Q: What is the target, and where does the binder sit on it?

The target sequence: MASNAPKYFANRRERTPFRSTGRTPFRSTKLCSVKRTWRLKKQADVQRVWQEGRAFAHPLVILRVRANGLAQSRAAVVAGKKLGNAVARNRAKRRLREALRPHFPQLPPGQDLVLIARNNVNNVPFAELTAAVQQVLTRAQLLES

The starting minibinder, 91 residues long: DEDDEDYTLDDFFIDFMLYAVEYAEELYREGRITEEEEEEFMDEAMRILVRAAEANPDQTLDELFDEMERMARDLPEEMRDFLREVRRRYQ

Predicted starting complex, target first:
């Protein structure tokens, strides 16, 4: 069994900390830490999007979205370990946030969004990523089509 | 310590969602489900995971899969097959 995910998941029998690529996801996170009104930050709120949200998929990105009962919409961007190392994941998250940014003022109020990067997100021109985000937002009826 | 990063429940949620999307896309490509059913498949898969994870916060991954497969007993064959396929990736 190559993944060993059950043991690492439950027991952490064997771990490799963030090594070495110059240490530094937290520095990238610091630069990407936009503390503004539209960031979805609390784990419990993200978990509600997992539990109650609807999914809309594109080859580059997945959107899950849920009504939040608040006056404003918020978003989080995530990248799974399948995408690559911390540098690749942070790049993907930055690119998706930038792709989302032009659409965010046009979203209806009261939506929590989670955008999930897919494996090829870093391998395409930015314009293609922007189009992908627009398509999932349109399918979710968050933008006019 | 030989791993770069611990593999957490959050990591599993993301990877599981990605697997569910890939599986649903294959079902659609094979003509077994519609585009709307793709979205429903992904939503149902995540509901199963979240509910199973809430049932026992101290469970192992094997116990989590056991619970998910139990919850899927009365669901379409495609969901049961998906859960077994994902489970194989962690064995």
């Amino acid at each position: 069994m190559a993944s060993n995910a059950p043991k690492y998941f439950a027991n952490r029998r064997e771990r490799t900390p963030f090594r070495s690529t110059g240490r530094t996801p937290f520095r990238s996170t610091k630069l990407c830490s936009v503390k503004r009104t539209w960031r979805l930050k609390k784990q419990a709120d993200v978990q509600r999007v997992w539990q109650e949200g609807r999914a809309f998929a594109h080859p580059l990105v997945i959107l899950r979205v849920r009504a939040n009962g608040l006056a404003q919409s918020r978003a989080a961007v995530v990248a799974g370990k399948k995408l690559g190392n911390a540098v690749a994941r942070n790049r993907a998250k930055r690119r998706l946030r930038e792709a989302l940014r032009p659409h965010f003022p046009q979203l209806p109020p009261g939506q929590d969004l989670v955008l999930i990067a897919r494996n090829n997100v870093n391998n395409v021109p930015f314009a293609e990523l922007t189009a992908a985000v627009q398509q999932v937002l349109t399918r979710a009826q968050l933008l006019e089509s | 310590d030989e791993d770069d990063e611990d593999y957490t429940l959050d990591d599993f949620f993301i990877d599981f969602m990605l697997y569910a999307v890939e599986y649903a896309e294959e079902l659609y490509r094979e003509g077994r489900i519609t585009e709307e059913e793709e979205e429903e498949f992904m939503d149902e898969a995540m509901r199963i995971l979240v509910r199973a994870a809430e049932a026992n916060p101290d469970q192992t991954l094997d116990e989590l899969f056991d619970e998910m497969e139990r919850m899927a007993r009365d669901l379409p064959e495609e969901m049961r097959d998906f859960l077994r396929e994902v489970r194989r990736r962690y064995q």

A: It is the protein component of ribonuclease P from a Chloroflexota bacterium. The site has a hydrophobic patch, including target Trp50, Ile62, Val78 and Ile116, bordered by the basic Arg64, Lys81, Lys82 and Arg118. The binder covers it mainly with helices 1 and 2. All structures and binding outcomes here are computed, not measured.

Q: What are the binder substitutions E2D and E5D likely to do to binding?

A: Likely nothing, so the starting design stays. Both shorten an acidic side chain in the binder's opening loop. Position 2 has no lasting contact either way, and position 5 loses only a glancing one with target Lys81, though the pose shifts.

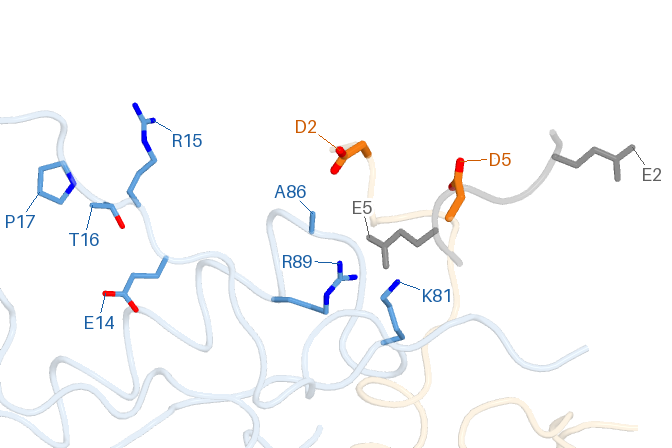
E5D and E2D, with old side chains in gray, new ones in orange and target residues, including Arg15, Lys81 and Arg89, in blue. Only one of the repeated predictions is pictured each time, with dashes for its possible hydrogen bonds; a bond that most other predictions lack is treated as absent in the text.

Q: Verdict on D6T, D10Q and E54Q?

A: Predicted beneficial, and this becomes the best design so far. Loop residue 6 loses its salt bridge to target Arg15, residue 10 in helix 1 loses its hydrogen bond to target Gln43, and Gln54 in helix 2 only grazes the target. The pose shifts and the binder becomes less acidic, but the contacts don't explain the gain.

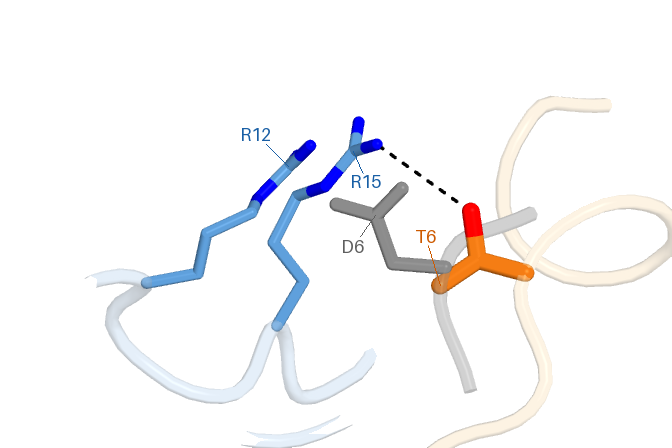
D6T with target Arg12 and Arg15.

Q: Is the variant with L9I, E25D, E39K and L61D an upgrade or a downgrade?

A: A predicted downgrade, so it is dropped. In helix 1, Ile9 loses leucine's packing against target Phe9, and Asp25 loses the salt bridge to target Arg118, perhaps because it is too short. Binder Lys39 makes no lasting contact, and position 61 in helix 3 leaves target Tyr8. Any of these could contribute.

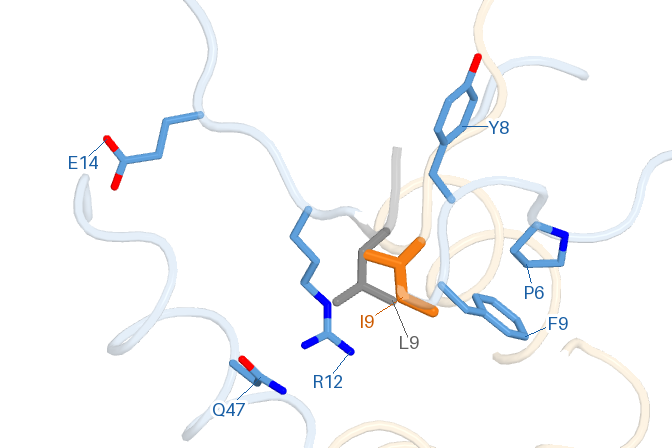
L9I with target Pro6, Tyr8 and Phe9.

Q: Summarise the binding consequence of T6D, L18E, Y19F and D62E.

A: Reduced binding is predicted. Leu18 in helix 1 lies against target Ile116 and Arg118, whereas Glu18 pairs with target Lys82, which binder Phe19 now only brushes. Binder Asp6 gains a backbone hydrogen bond to target Lys81, and position 62 stays off the interface. New contacts in the shifted pose may not repay the lost hydrophobic packing.

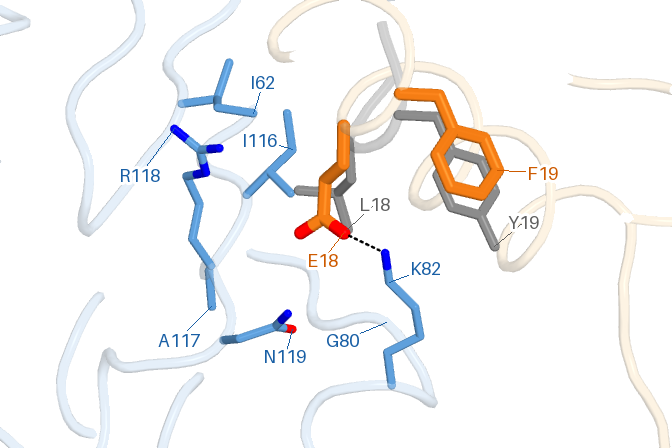
L18E and Y19F with target Lys82, Ile116 and Arg118.

Q: Would I regret ordering Q10M, E25G and L64A together?

A: Probably; modelled binding gets worse. Binder Met10 gains packing against target Trp50, but Gly25 cannot pair with target Arg118, and Ala64 in helix 3 loses a faint contact with target Phe9. Glycine may also loosen helix 1.

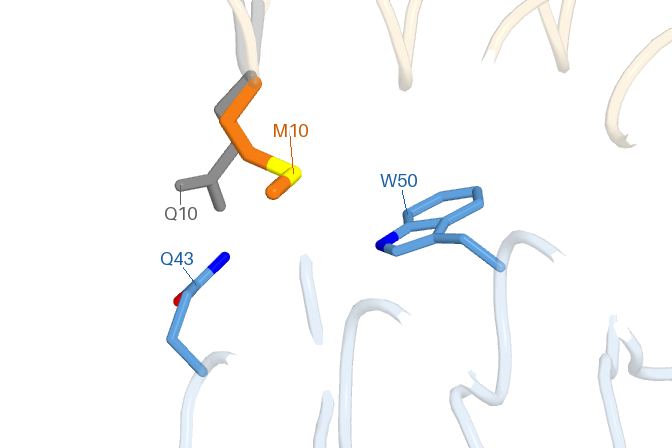
Q10M with target Gln43 and Trp50, the old binder laid onto the new pose.

Q: Does the variant with F12W and E22A bind more tightly than the best design so far?

A: No, about as tightly in the prediction, so it isn't kept. In helix 1, Trp12 reaches target Phe9, while Ala22 sheds only marginal contacts. Binder Leu18 loses target Ile116, so gains and losses may cancel.

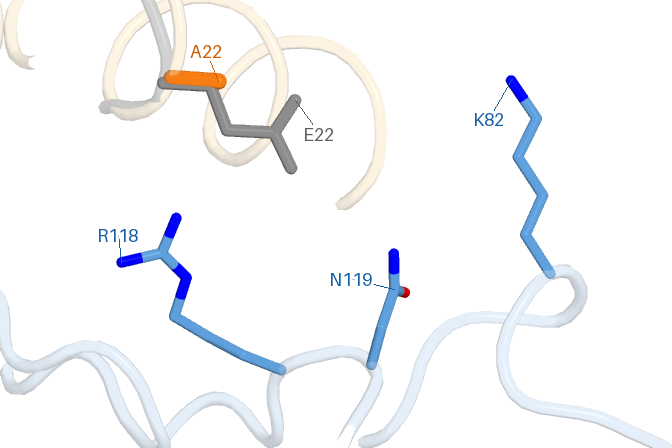
E22A with target Lys82, Arg118 and Asn119.

Q: What are D4Y, L18R, E25Y and R47N likely to do to binding?

A: Likely diminish it greatly. No reliable pose emerges, so only the old contacts offer clues. Binder Asp4 and Glu25 form salt bridges with target Arg89 and Arg118, which tyrosines cannot replace. L18R puts a positive charge where leucine meets a hydrophobic spot with basic neighbours, plausibly a poor match. Binder Arg47 has no lasting contact to lose.

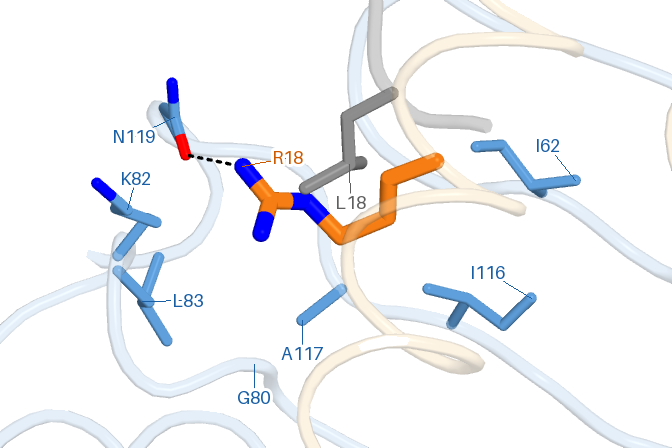
L18R with target Ile62, Lys82 and Ile116.

Q: Verdict on L9D, Y19F and V21R?

A: Strongly detrimental, by prediction. Binder Asp9 loses target Phe9, while Phe19 still rests against target Lys82. Arg21 in helix 1 keeps valine's contact with target Ile62 and adds Ala57, but the pose shifts, and binder Asp43 and Met46 both lose target Arg64. The bulky arginine may be displacing the binder.

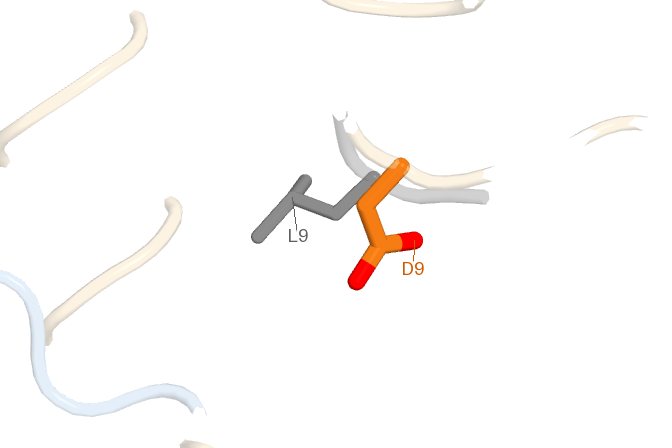
L9D, the old binder laid onto the new pose, with no target residue near enough to draw.

Q: Are L9F, M42V, D43E and M46E together an upgrade or a downgrade?

A: A large predicted downgrade. In helix 2, Met42 and Asp43 normally hold target Ala55, Asp43 pairs with target Arg64, and Met46 lies against target Trp50 and Arg64. All of that disappears in a different pose, with binder Glu46 at target Gln51 and binder Phe9 at target Gln43. This suggests that helix 2 helps set the orientation.

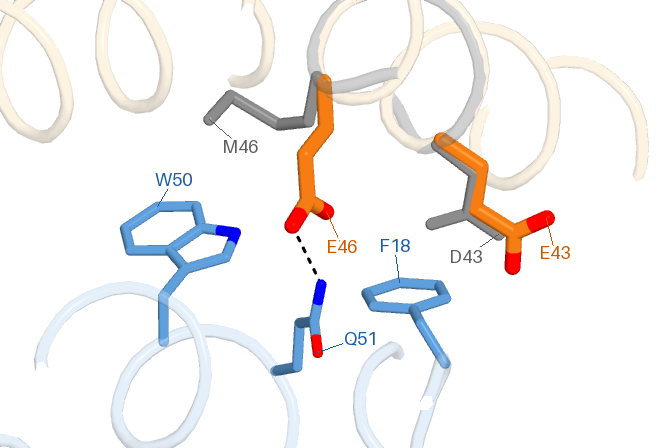
M46E and D43E with target Phe18, Trp50 and Gln51, the old binder laid onto the new pose.

Q: Summarise the consequence of Y19W, E25P, Q54L and R89T.

A: Reduced binding is expected. Threonine at binder position 89, in helix 4, removes a positive charge near target Lys82 and settles against it. However, binder Trp19 loses that lysine, Leu54 loses faint contacts, and Pro25 gives up the salt bridge to target Arg118. Proline may also distort helix 1.

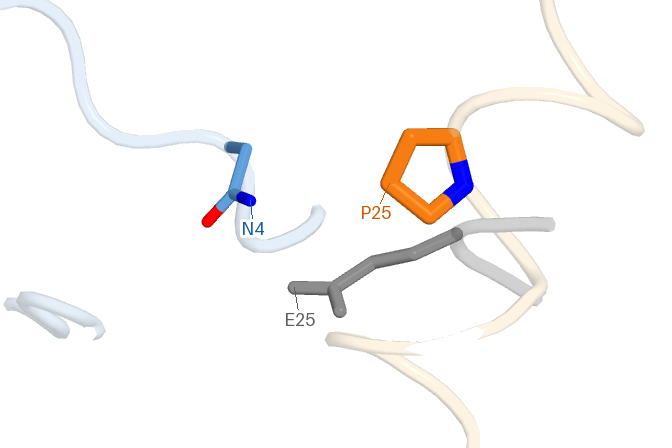
E25P with target Asn4, the old binder laid onto the new pose.

Q: Would I regret ordering L9F, D11E and L18A?

A: Probably; computed binding weakens. Binder Phe9 keeps the contact with target Phe9, and Glu11 keeps the salt bridge to target Lys81 while adding target Arg89. But binder Ala18 meets target Lys82 instead of Ile116 and Arg118. As in the L18E trial, extra polar contacts seem not to make up for leucine.

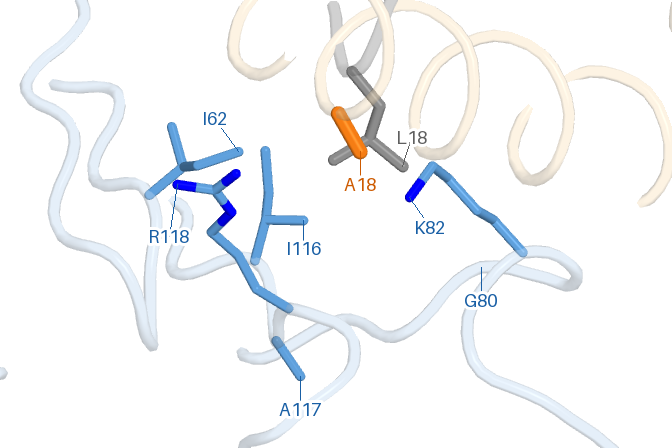
L18A with target Lys82, Ile116 and Arg118.

Q: With E5S, L9N, M42F and D43S, is binding tighter than for the best design so far?

A: No, it is predicted to be less tight. Binder Phe42 still touches target Ala55, but Ser43 loses aspartate's hydrogen bond to that residue's backbone and its salt bridge to target Arg64. Binder Asn9 moves to target Pro6 and Tyr8. The opening loop gains salt bridges, though not through Ser5, and these apparently don't compensate.

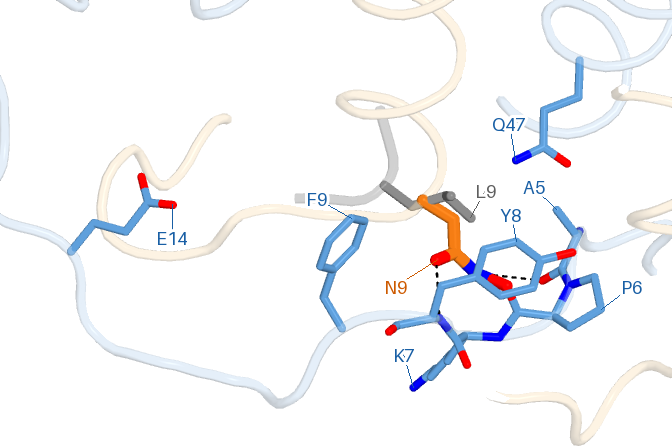
L9N with target Pro6, Tyr8 and Phe9.

Q: What are T6S, T8R and M42E likely to do?

A: Likely diminish binding sharply. Binder loop positions 6 and 8 have only light contacts at stake. The clearer loss is Met42's packing against target Ala55, which glutamate merely skims in a shifted pose. A charge may suit that nonpolar contact poorly, though the trial doesn't isolate it.

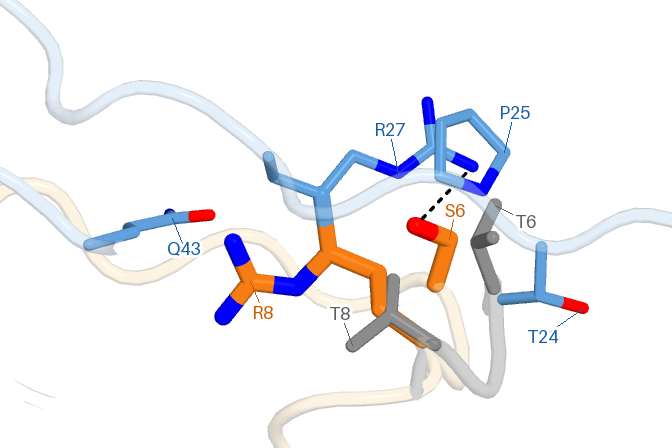
T8R and T6S with target Thr24, Pro25, Arg27 and Gln43, the old binder laid onto the new pose.

Q: Verdict on E39Q and L61A?

A: Predicted beneficial, making this the best design so far. In helix 2, Glu39 only brushes target Arg54, whereas Gln39 hydrogen-bonds to the backbone of target Ala55. An amide can both donate and accept hydrogen bonds, which may suit an exposed strand. Binder Ala61 touches target Phe9 as well as Tyr8, so either substitution could be responsible.

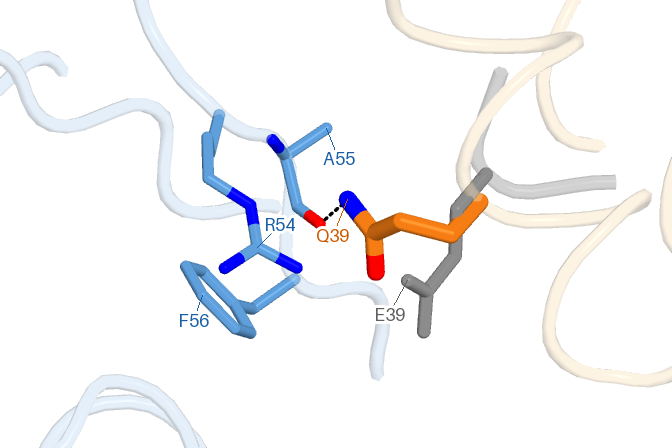
E39Q with target Arg54, Ala55 and Phe56.

Q: Is the variant with I14P, M17W, Q39E and V50N an upgrade or a downgrade?

A: A steep predicted downgrade, with no dependable pose. Binder Ile14, Met17 and Val50 normally surround target Trp50, with Ile14 also covering target Val78 to Gly80. Proline may break helix 1, tryptophan may crowd the site, and asparagine is less hydrophobic than valine. Binder position 39 also loses its amide.

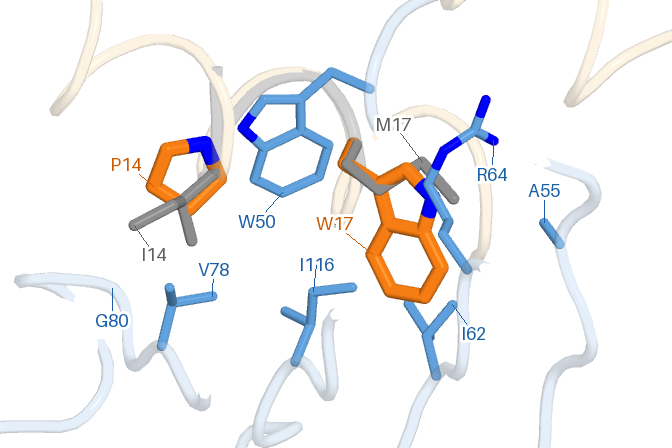
M17W and I14P with target Trp50, Arg64 and Val78, the variant laid onto the earlier design's pose.

Q: Summarise the consequence of L9F, E25K, M46F and A61S.

A: Greatly reduced binding is predicted, and the pose is uncertain. E25K reverses the charge facing target Arg118, and a rigid ring may not fit where binder Met46 meets target Trp50 and Arg64. Binder positions 9 and 61, both next to target Phe9 beforehand, could also contribute.

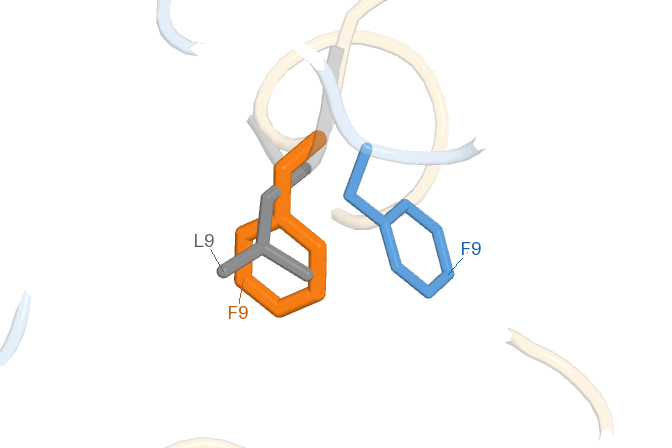
Binder L9F with target Phe9, the variant laid onto the earlier design's pose.

Q: Would I regret ordering E2F, Y7F and Q39L?

A: Probably; predicted binding gets much worse. Binder Leu39 has no amide to bond with target Ala55 and meets target Ala57 in a different pose. In the binder's loop, Phe7 loses tyrosine's light contacts and Phe2 finds no partner. These modest losses only partly explain so large a drop.

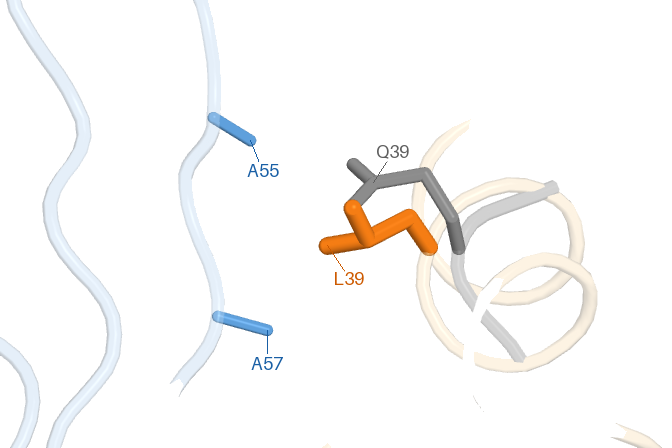
Q39L with target Ala55 and Ala57, the old binder laid onto the new pose.

Q: Does the variant with M17Q, Y19E, A61L and R89K bind more tightly than the best design so far?

A: Yes, more tightly by prediction, and it is kept. In helix 1, Gln17 loses target Ile62 but stays against Trp50 and Arg64, adding a hydrogen bond to the arginine. Glu19 replaces a tyrosine that by now has no lasting contact and forms a salt bridge with target Lys82. Binder Leu61 and Lys89 sit off the interface, so the helix 1 substitutions are the likelier cause.

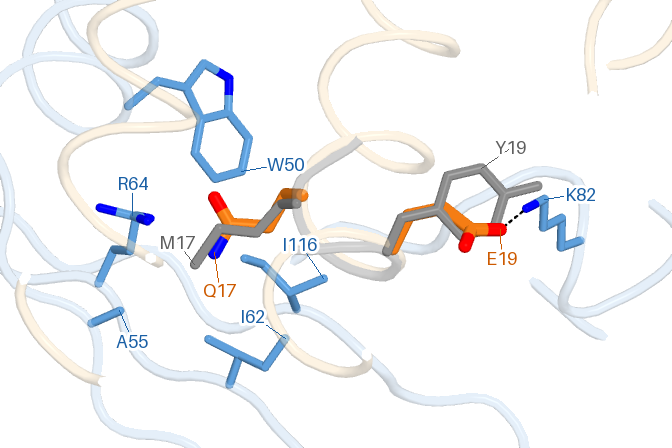
M17Q and Y19E with target Trp50, Arg64 and Lys82.

Q: Which design is best overall?

A: The one carrying D6T, D10Q, M17Q, Y19E, E39Q, E54Q and R89K, with position 61 back to leucine. It is predicted to bind far better than the start, with a confidently modelled interface.

Its sequence: DEDDETYTLQDFFIDFQLEAVEYAEELYREGRITEEEEQEFMDEAMRILVRAAQANPDQTLDELFDEMERMARDLPEEMRDFLREVRRKYQ

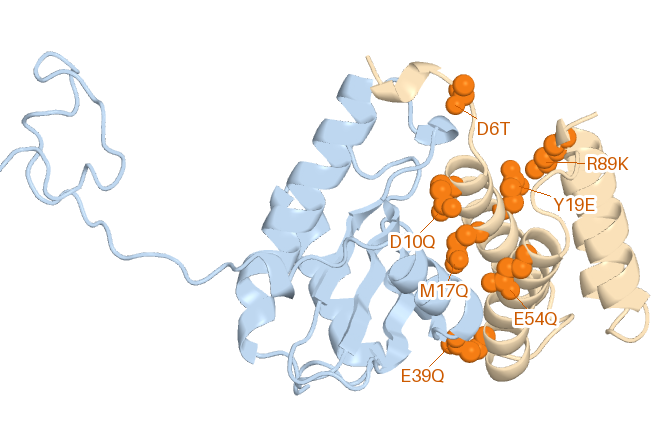
The final complex, with the target pale blue, the binder pale orange and side chains that differ from the start as orange spheres.

Q: What does this target want from a binder?

A: The predictions favor a hydrophobic centre: binder Phe13, Met46 and Val50 around target Trp50, Ile14 on target Val78, Leu18 on target Ile116, Val21 on target Ile62 and Met42 on target Ala55. Around it they favor acids at binder positions 11, 19, 25 and 43, facing target Lys81, Lys82, Arg118 and Arg64 respectively. Glutamines at binder positions 17 and 39 supply hydrogen bonds to target Arg64 and the Ala55 backbone.

They disfavor charges at binder positions 18, 21, 42 and 46, shrinking Leu18, replacing Glu25 or Asp43, and proline in helix 1. Because the substitutions come in groups, each preference is an inference. Added salt bridges appear to help when the central packing survives, but not to substitute for it.